Researcher: How does a minibinder cover a surface where greasy and aromatic side chains lie among charged ones, without burying a charge unpaired? The target is a zinc-ribbon domain-containing protein from Dermabacter.

Target sequence: MTPEISSQWHPTKNGNLRLADVSPESRRMVWWRDPVCGHEFQATPRERDKYERWRYPVCHTILDSLAYHYPEVAEEWSPDNPLSSWEIRPNTSQLAEPPLWVCKNDPAHVWRAMPAARVNGS

Starting binder: HMSELEQVKIQLERLRRIARRKMEKYRREGRPDLAEFFEDLADFLDAAIEAAEAVEENPRYRAFEPSLLRFIRELVEDAEEIVRQ

Folding the sequences together gives this model.
Amino acid sequence: MTPEISSQWHPTKNGNLRLADVSPESRRMVWWRDPVCGHEFQATPRERDKYERWRYPVCHTILDSLAYHYPEVAEEWSPDNPLSSWEIRPNTSQLAEPPLWVCKNDPAHVWRAMPAARVNGS
Amino acid sequence: HMSELEQVKIQLERLRRIARRKMEKYRREGRPDLAEFFEDLADFLDAAIEAAEAVEENPRYRAFEPSLLRFIRELVEDAEEIVRQ
């Protein structure tokens, strides 16, 4: 397994089972968490090793995205963020840290805020 | 009169059809884990088609068309790799 997949082992929902206790070919259903968007899901280690990008489509739903629902807010989403504004939802279960924003009228003005704070009035 | 959005929609529709065919194949083969995988891919591609249509029809998104196209082109590359296997 790659370091990226290994970092997605769910910290609490697998009980005492650790990633080191399962083989990459295991068909045991275990919990994972995307560290960027916070999405939690079940998959076997075998499927994760084979189809890692597949699980991102569920996490990055276009029609529920910040850009789809709040395009005016998304205009200030920084391109330096690891994910596109089309790949994240504005609600809670989202990012491990506040994303970067760039003021459209002053490119030197950069700040961090959670998407929910931007949507709700900030 | 061929827009870039029309071109990527054609690619998305083709890939959605392939993903649905793989979903049906794995259901028949008794592999519901793989069938669900390709069902989710087909649903994601369908959402991308719907987003492209919304961007074409709604001036609210006019500033975002380049952002959507870049995202969709990356999605098309990833989906092609997945279905090639």

Modeller: The binder starts with its second and third helices against that surface. All structures and outcomes here come from prediction, not measurement. Each variant is compared with the working design, the best so far, and residues are the binder's unless assigned to the target.

Researcher: What does F37Y+R60A do?

Modeller: It is predicted to bind worse. F37 in helix 2 rested on target Y51 and W54, while R60 in helix 3 paired with target E72 and hydrogen-bonded to the target's H69 backbone. The variant cannot be placed reliably, so its contacts are unknown.

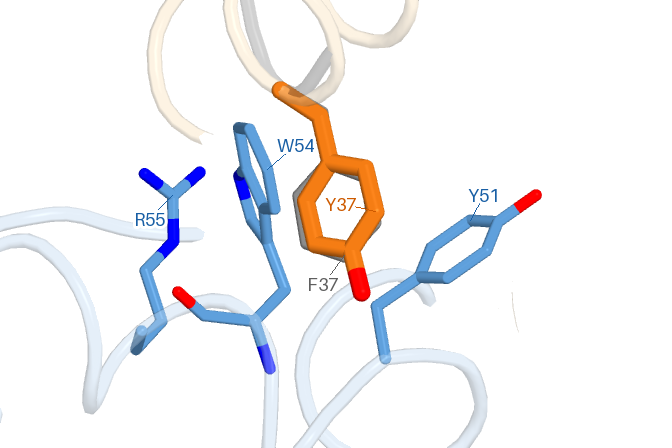
F37Y overlaid on the earlier pose, with the old side chain gray, the new one orange and target Y51, W54 and R55 blue. The close-ups each come from a single predicted structure, whose polar contacts are dashed; the text goes by what most predictions agree on, which may be fewer bonds.

Researcher: And F37H+F44Y, both in helix 2?

Modeller: The modelled interface improves, making this the working design. H37 keeps target W54 and trades target Y51 for E47. Y44 keeps target I62 and exchanges target P57 and H60 for W54. More polar rings may suit this mixed surface, though neither mutation can be credited alone.

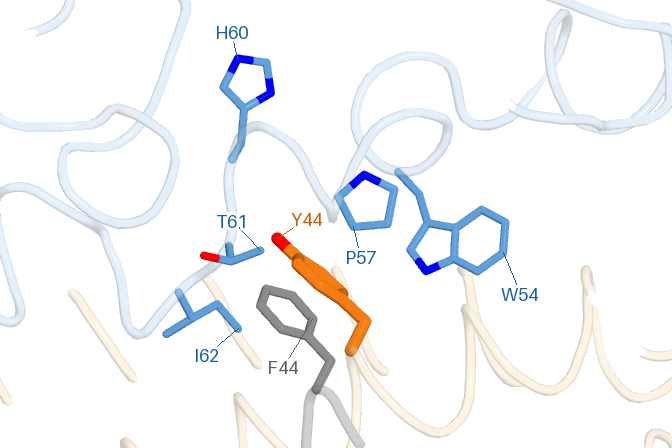
F44Y with target W54, P57, H60 and I62.

Researcher: What about E50K+F71R?

Modeller: That underperforms in silico. E50 lay against target L63, and F71 against target I62, W86 and E87. No dependable pose emerges, but arginine plausibly substitutes poorly for a ring on that largely hydrophobic patch.

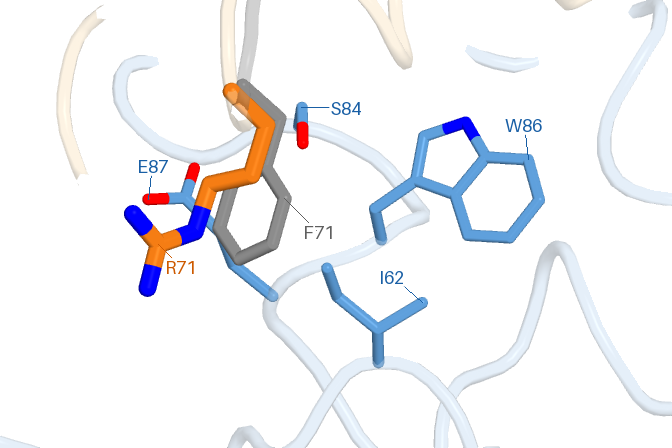
F71R beside target I62, W86 and E87.

Researcher: How does Y44R+E81R fare?

Modeller: The modelled interaction gets weaker. The binder shifts, and position 44 leaves target W54 and I62 for target H60 and R55, where like charges probably repel. Position 81 makes no lasting contact either way.

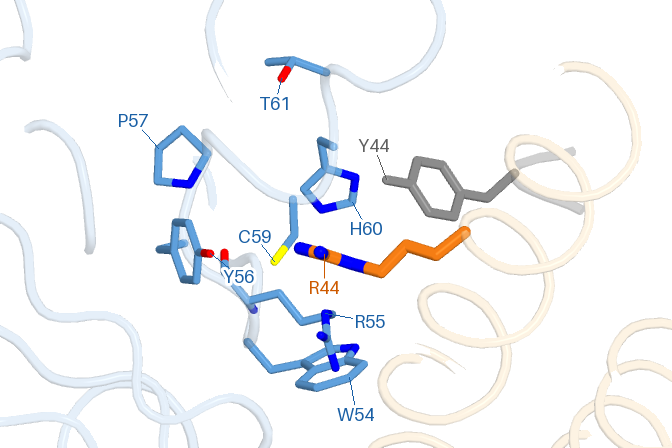
Y44R near target W54, R55 and H60.

Researcher: And A47I+R60W?

Modeller: It is computed to be strongly unfavorable. A47 sat against target I62 and L63, and tryptophan cannot reproduce R60's salt bridge to target E72. Added bulk could matter at either site, but the new arrangement is uncertain.

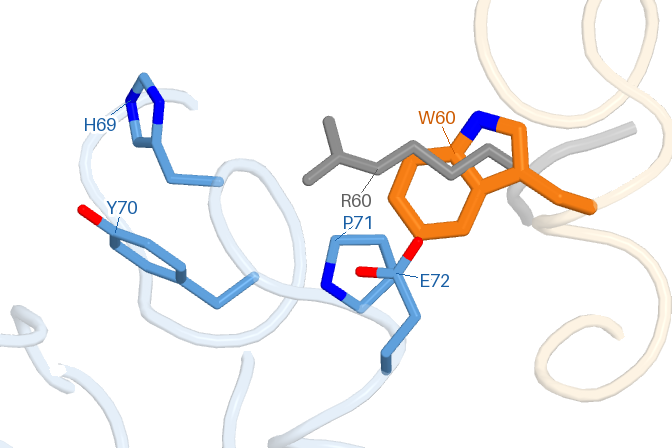
R60W overlaid on the earlier pose, by target H69, P71 and E72.

Researcher: What happens with F71L+Q85K?

Modeller: The modelled interface deteriorates. L71 still reaches target I62 and E87 but loses target W86, which V55 now touches. Position 85 has no stable contact before or after, so the missing ring is the likelier cause.

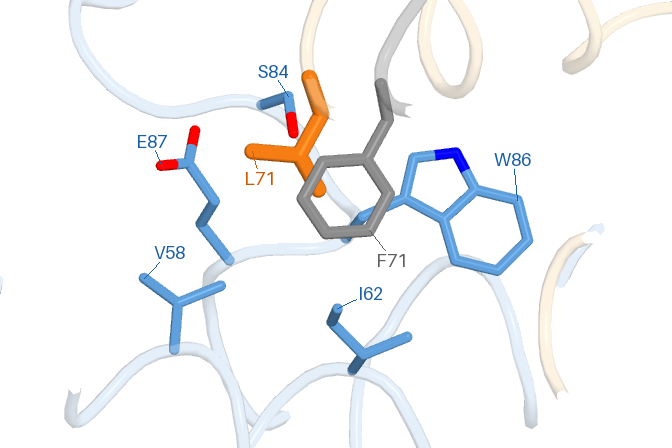
F71L with target I62, W86 and E87.

Researcher: What about A47D+F64Y?

Modeller: This is predicted to bind better and becomes the working design. D47 stays against target I62 and L63 while adding a hydrogen bond to target H60. Y64 gives up target W86 but hydrogen-bonds to the target's A74 backbone. Both new polar groups find partners, which may explain the gain.

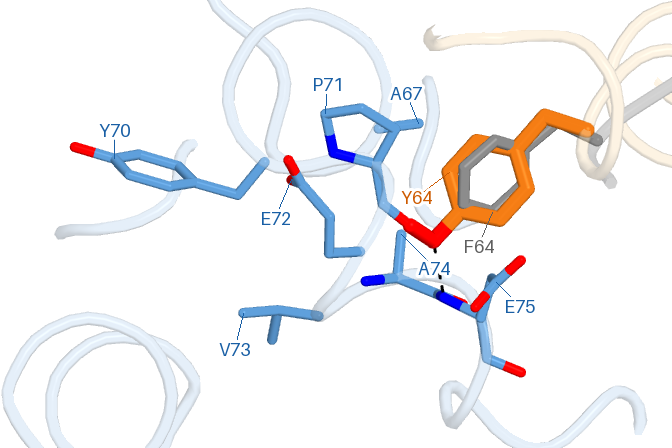
F64Y near target P71, A74 and E75.

Researcher: And Y61W+L68Q, in helix 3?

Modeller: It underperforms badly in silico. Y61 lay on target Y68 and P71, hydrogen-bonding to the former's backbone, and L68 covered target W86. Losing the hydroxyl or making that cover polar could hurt, though there is no trustworthy pose to check.

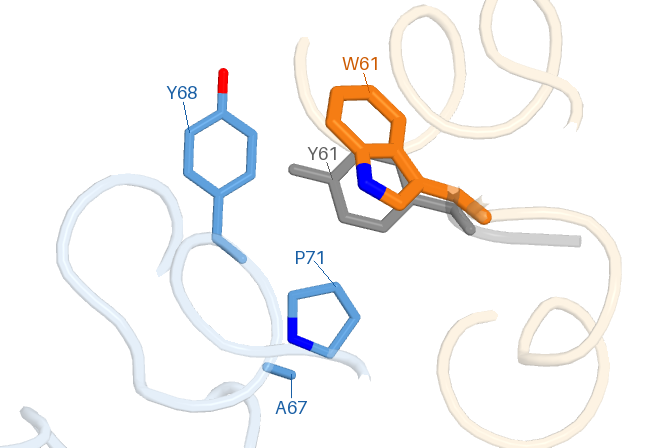
Y61W overlaid on the earlier pose, by target A67, Y68 and P71.

Researcher: How about L41W+Y61V?

Modeller: The pair is computed to be unfavorable. Position 41 moves from target Y56 to P57. Valine seems too short to replace Y61, losing both its packing and its hydrogen bond.

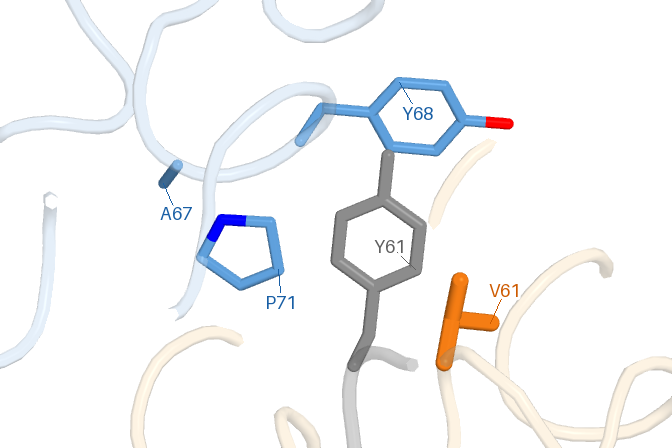
Y61V with target A67, Y68 and P71.

Researcher: What does H37L+F71L give?

Modeller: A much weaker modelled interaction. L37 keeps target W54 but swaps target Y56 for E47. L71 retains target W86 this time and loses target S84. Elsewhere, D47 leaves target I62 and Y64 loses its backbone hydrogen bond, suggesting a wider loosening.

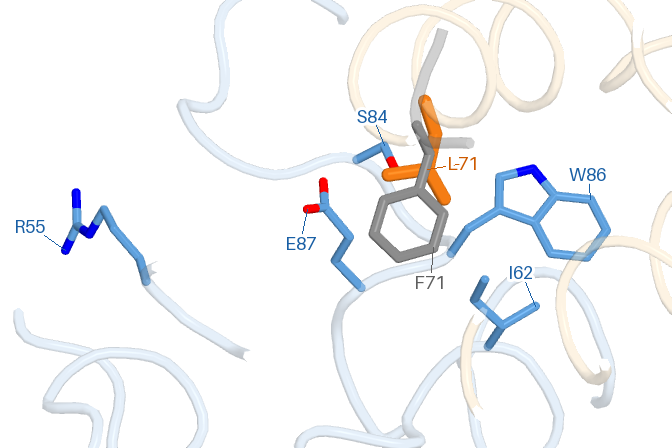
F71L among target I62, S84, W86 and E87.

Researcher: And L68F+D78F?

Modeller: Predicted binding is about the same, so the working design stays. F68 still covers target W86. F78 keeps target Y51 and replaces a salt bridge to target R55 with packing against target W54, perhaps an even trade.

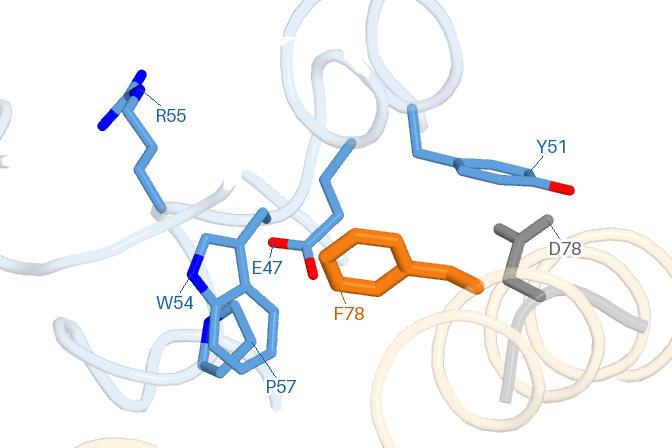
D78F beside target Y51, W54 and R55.

Researcher: What about A48L+D78N?

Modeller: The modelled interface deteriorates sharply. A48 only grazed target I62, whereas leucine presses against it. The binder repositions, and N78 lies by target G38, without the former bridge to target R55. Crowding, lost charge or both could be responsible.

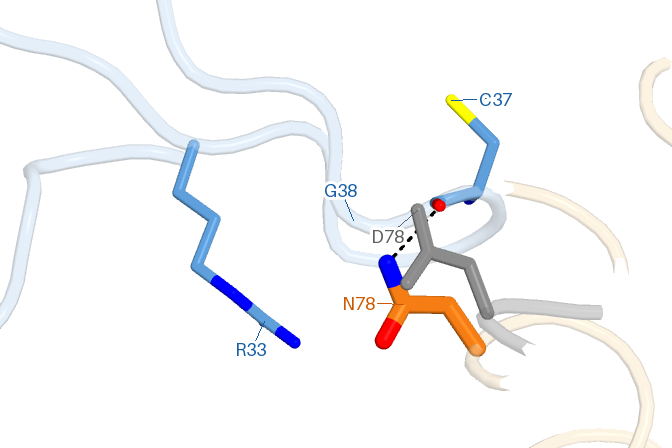
D78N near target R33, C37 and G38, with the old binder overlaid on the new pose.

Researcher: How does A51L+F71H do?

Modeller: It is predicted to bind far worse. A51 skimmed target I62, L63 and W86, overlapping the patch under F71. Leucine may overfill that space and histidine may be too polar, but the variant has no reliable placement.

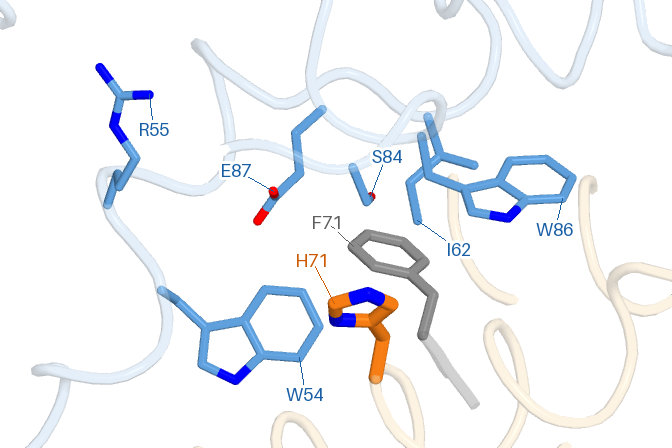
F71H with target I62, S84, W86 and E87.

Researcher: And F71N+D78W?

Modeller: That is computed to be very unfavorable. It removes both the ring on target I62 and W86 and the acid paired with target R55. Where the replacements would sit is unresolved.

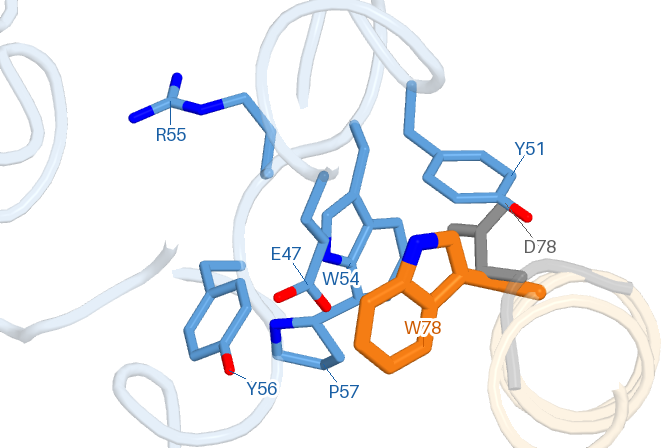
D78W near target Y51, W54 and R55.

Researcher: What happens with Y64N+E74R?

Modeller: It outperforms in silico and is carried forward. The pose adjusts, and position 64 moves its hydrogen bond from the target's A74 backbone to that of target P71. Position 74, previously unengaged, forms a salt bridge with target E87 despite nearby target R55. A51 and Y61 also gain contact with target W86, so the benefit may be distributed.

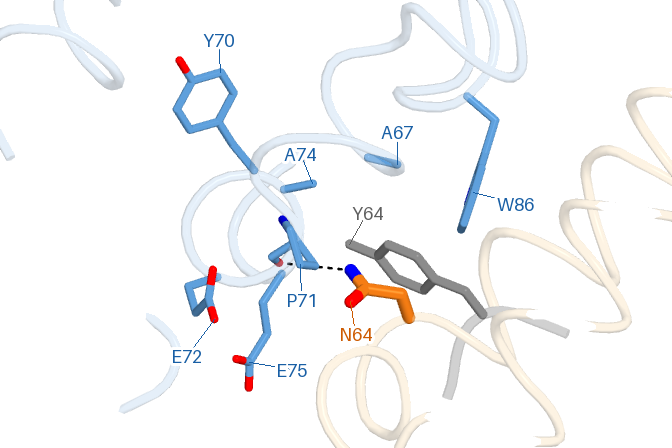
Y64N with target P71, A74, E75 and W86.

Researcher: And L68M+R70S?

Modeller: The modelled interaction is essentially unchanged, and neither mutation is kept. Methionine covers target W86 as leucine did. S70 loses contact with target P79, and R74's bridge to target E87 disappears, suggesting that neither contact is essential.

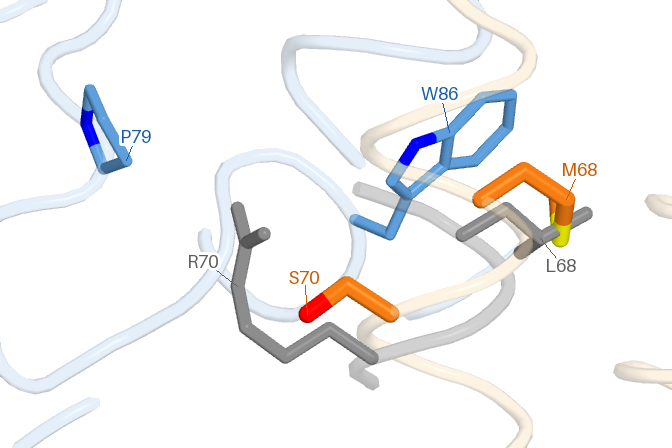
L68M+R70S beside target P79 and W86.

Researcher: What about A48L+L68Y?

Modeller: This one is predicted to bind worse. Y68 remains on target W86. L48 and A51 now lean on target I62, while D47 loses that contact and A51 leaves target W86. Extra bulk may disturb the neighboring fit.

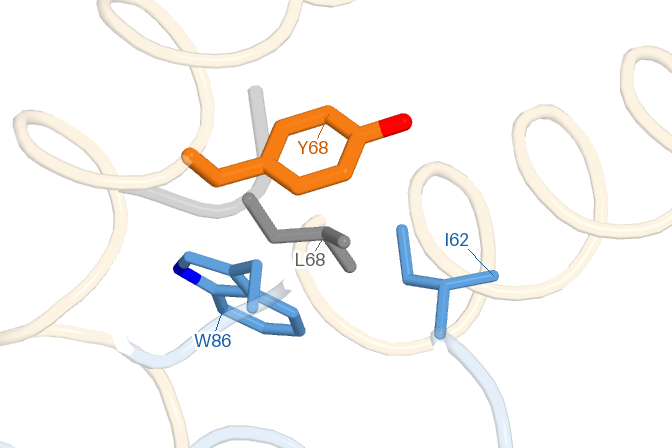
L68Y with target I62 and W86.

Researcher: And R31K+R60Q?

Modeller: It is computed to be roughly neutral, leaving the working design in place. In the loop, K31 avoids the old approach to the like-charged target R46. Q60 keeps target P71 but loses the bonds to target H69 and E72, while N64 gains one to the target's E75 backbone. These effects may cancel.

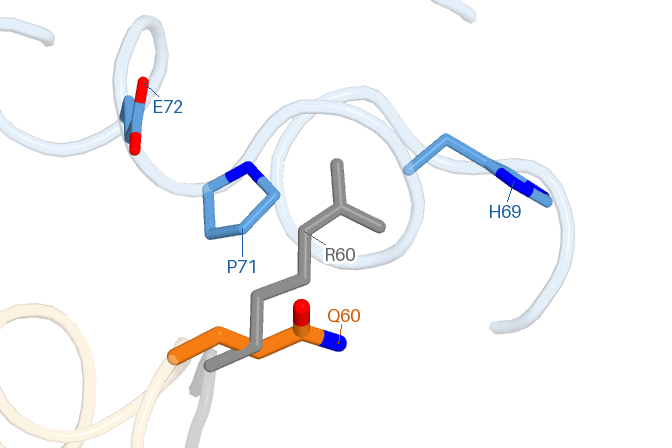
R60Q near target H69, P71 and E72.

Researcher: Which design is best overall?

Modeller: The one carrying F37H+F44Y+A47D+F64N+E74R. It is predicted to bind far better than the start, with a confidently modelled interface.

Final binder: HMSELEQVKIQLERLRRIARRKMEKYRREGRPDLAEHFEDLADYLDDAIEAAEAVEENPRYRANEPSLLRFIRRLVEDAEEIVRQ

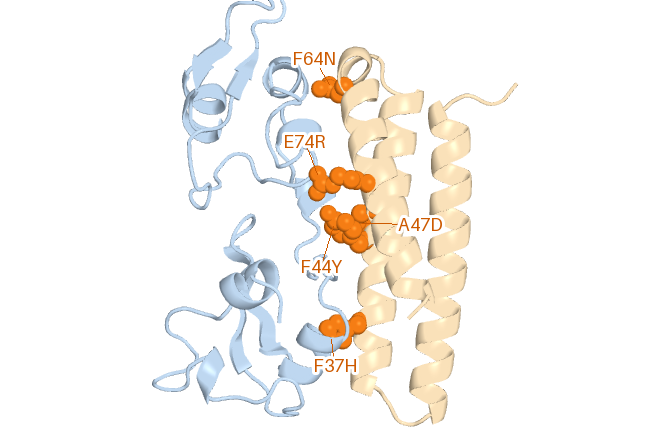
The final complex, with the target pale blue, the binder pale orange and side chains that differ from the start as orange spheres.

Researcher: So what does this target want from a binder?

Modeller: Mutations came in pairs, so single-position preferences are inferences. The predictions favor hydrophobic cover over target I62 and W86, with phenylalanine at binder position 71, a nonpolar side chain at 68, and small residues at 48 and 51. They also favor Y61 against target Y68 and P71, and an aromatic at 44, where tyrosine did well alongside H37.

Around that core, they favor polar groups with partners: D47 with target H60, N64 with the target backbone, and R74 near target E87. The salt bridges from 60, 74 and 78 seem negotiable, since each disappears in a variant that holds level. The predictions argue against replacing F71 or Y61, putting a positive charge at 44, or crowding target I62 with bulk at 47, 48 or 51.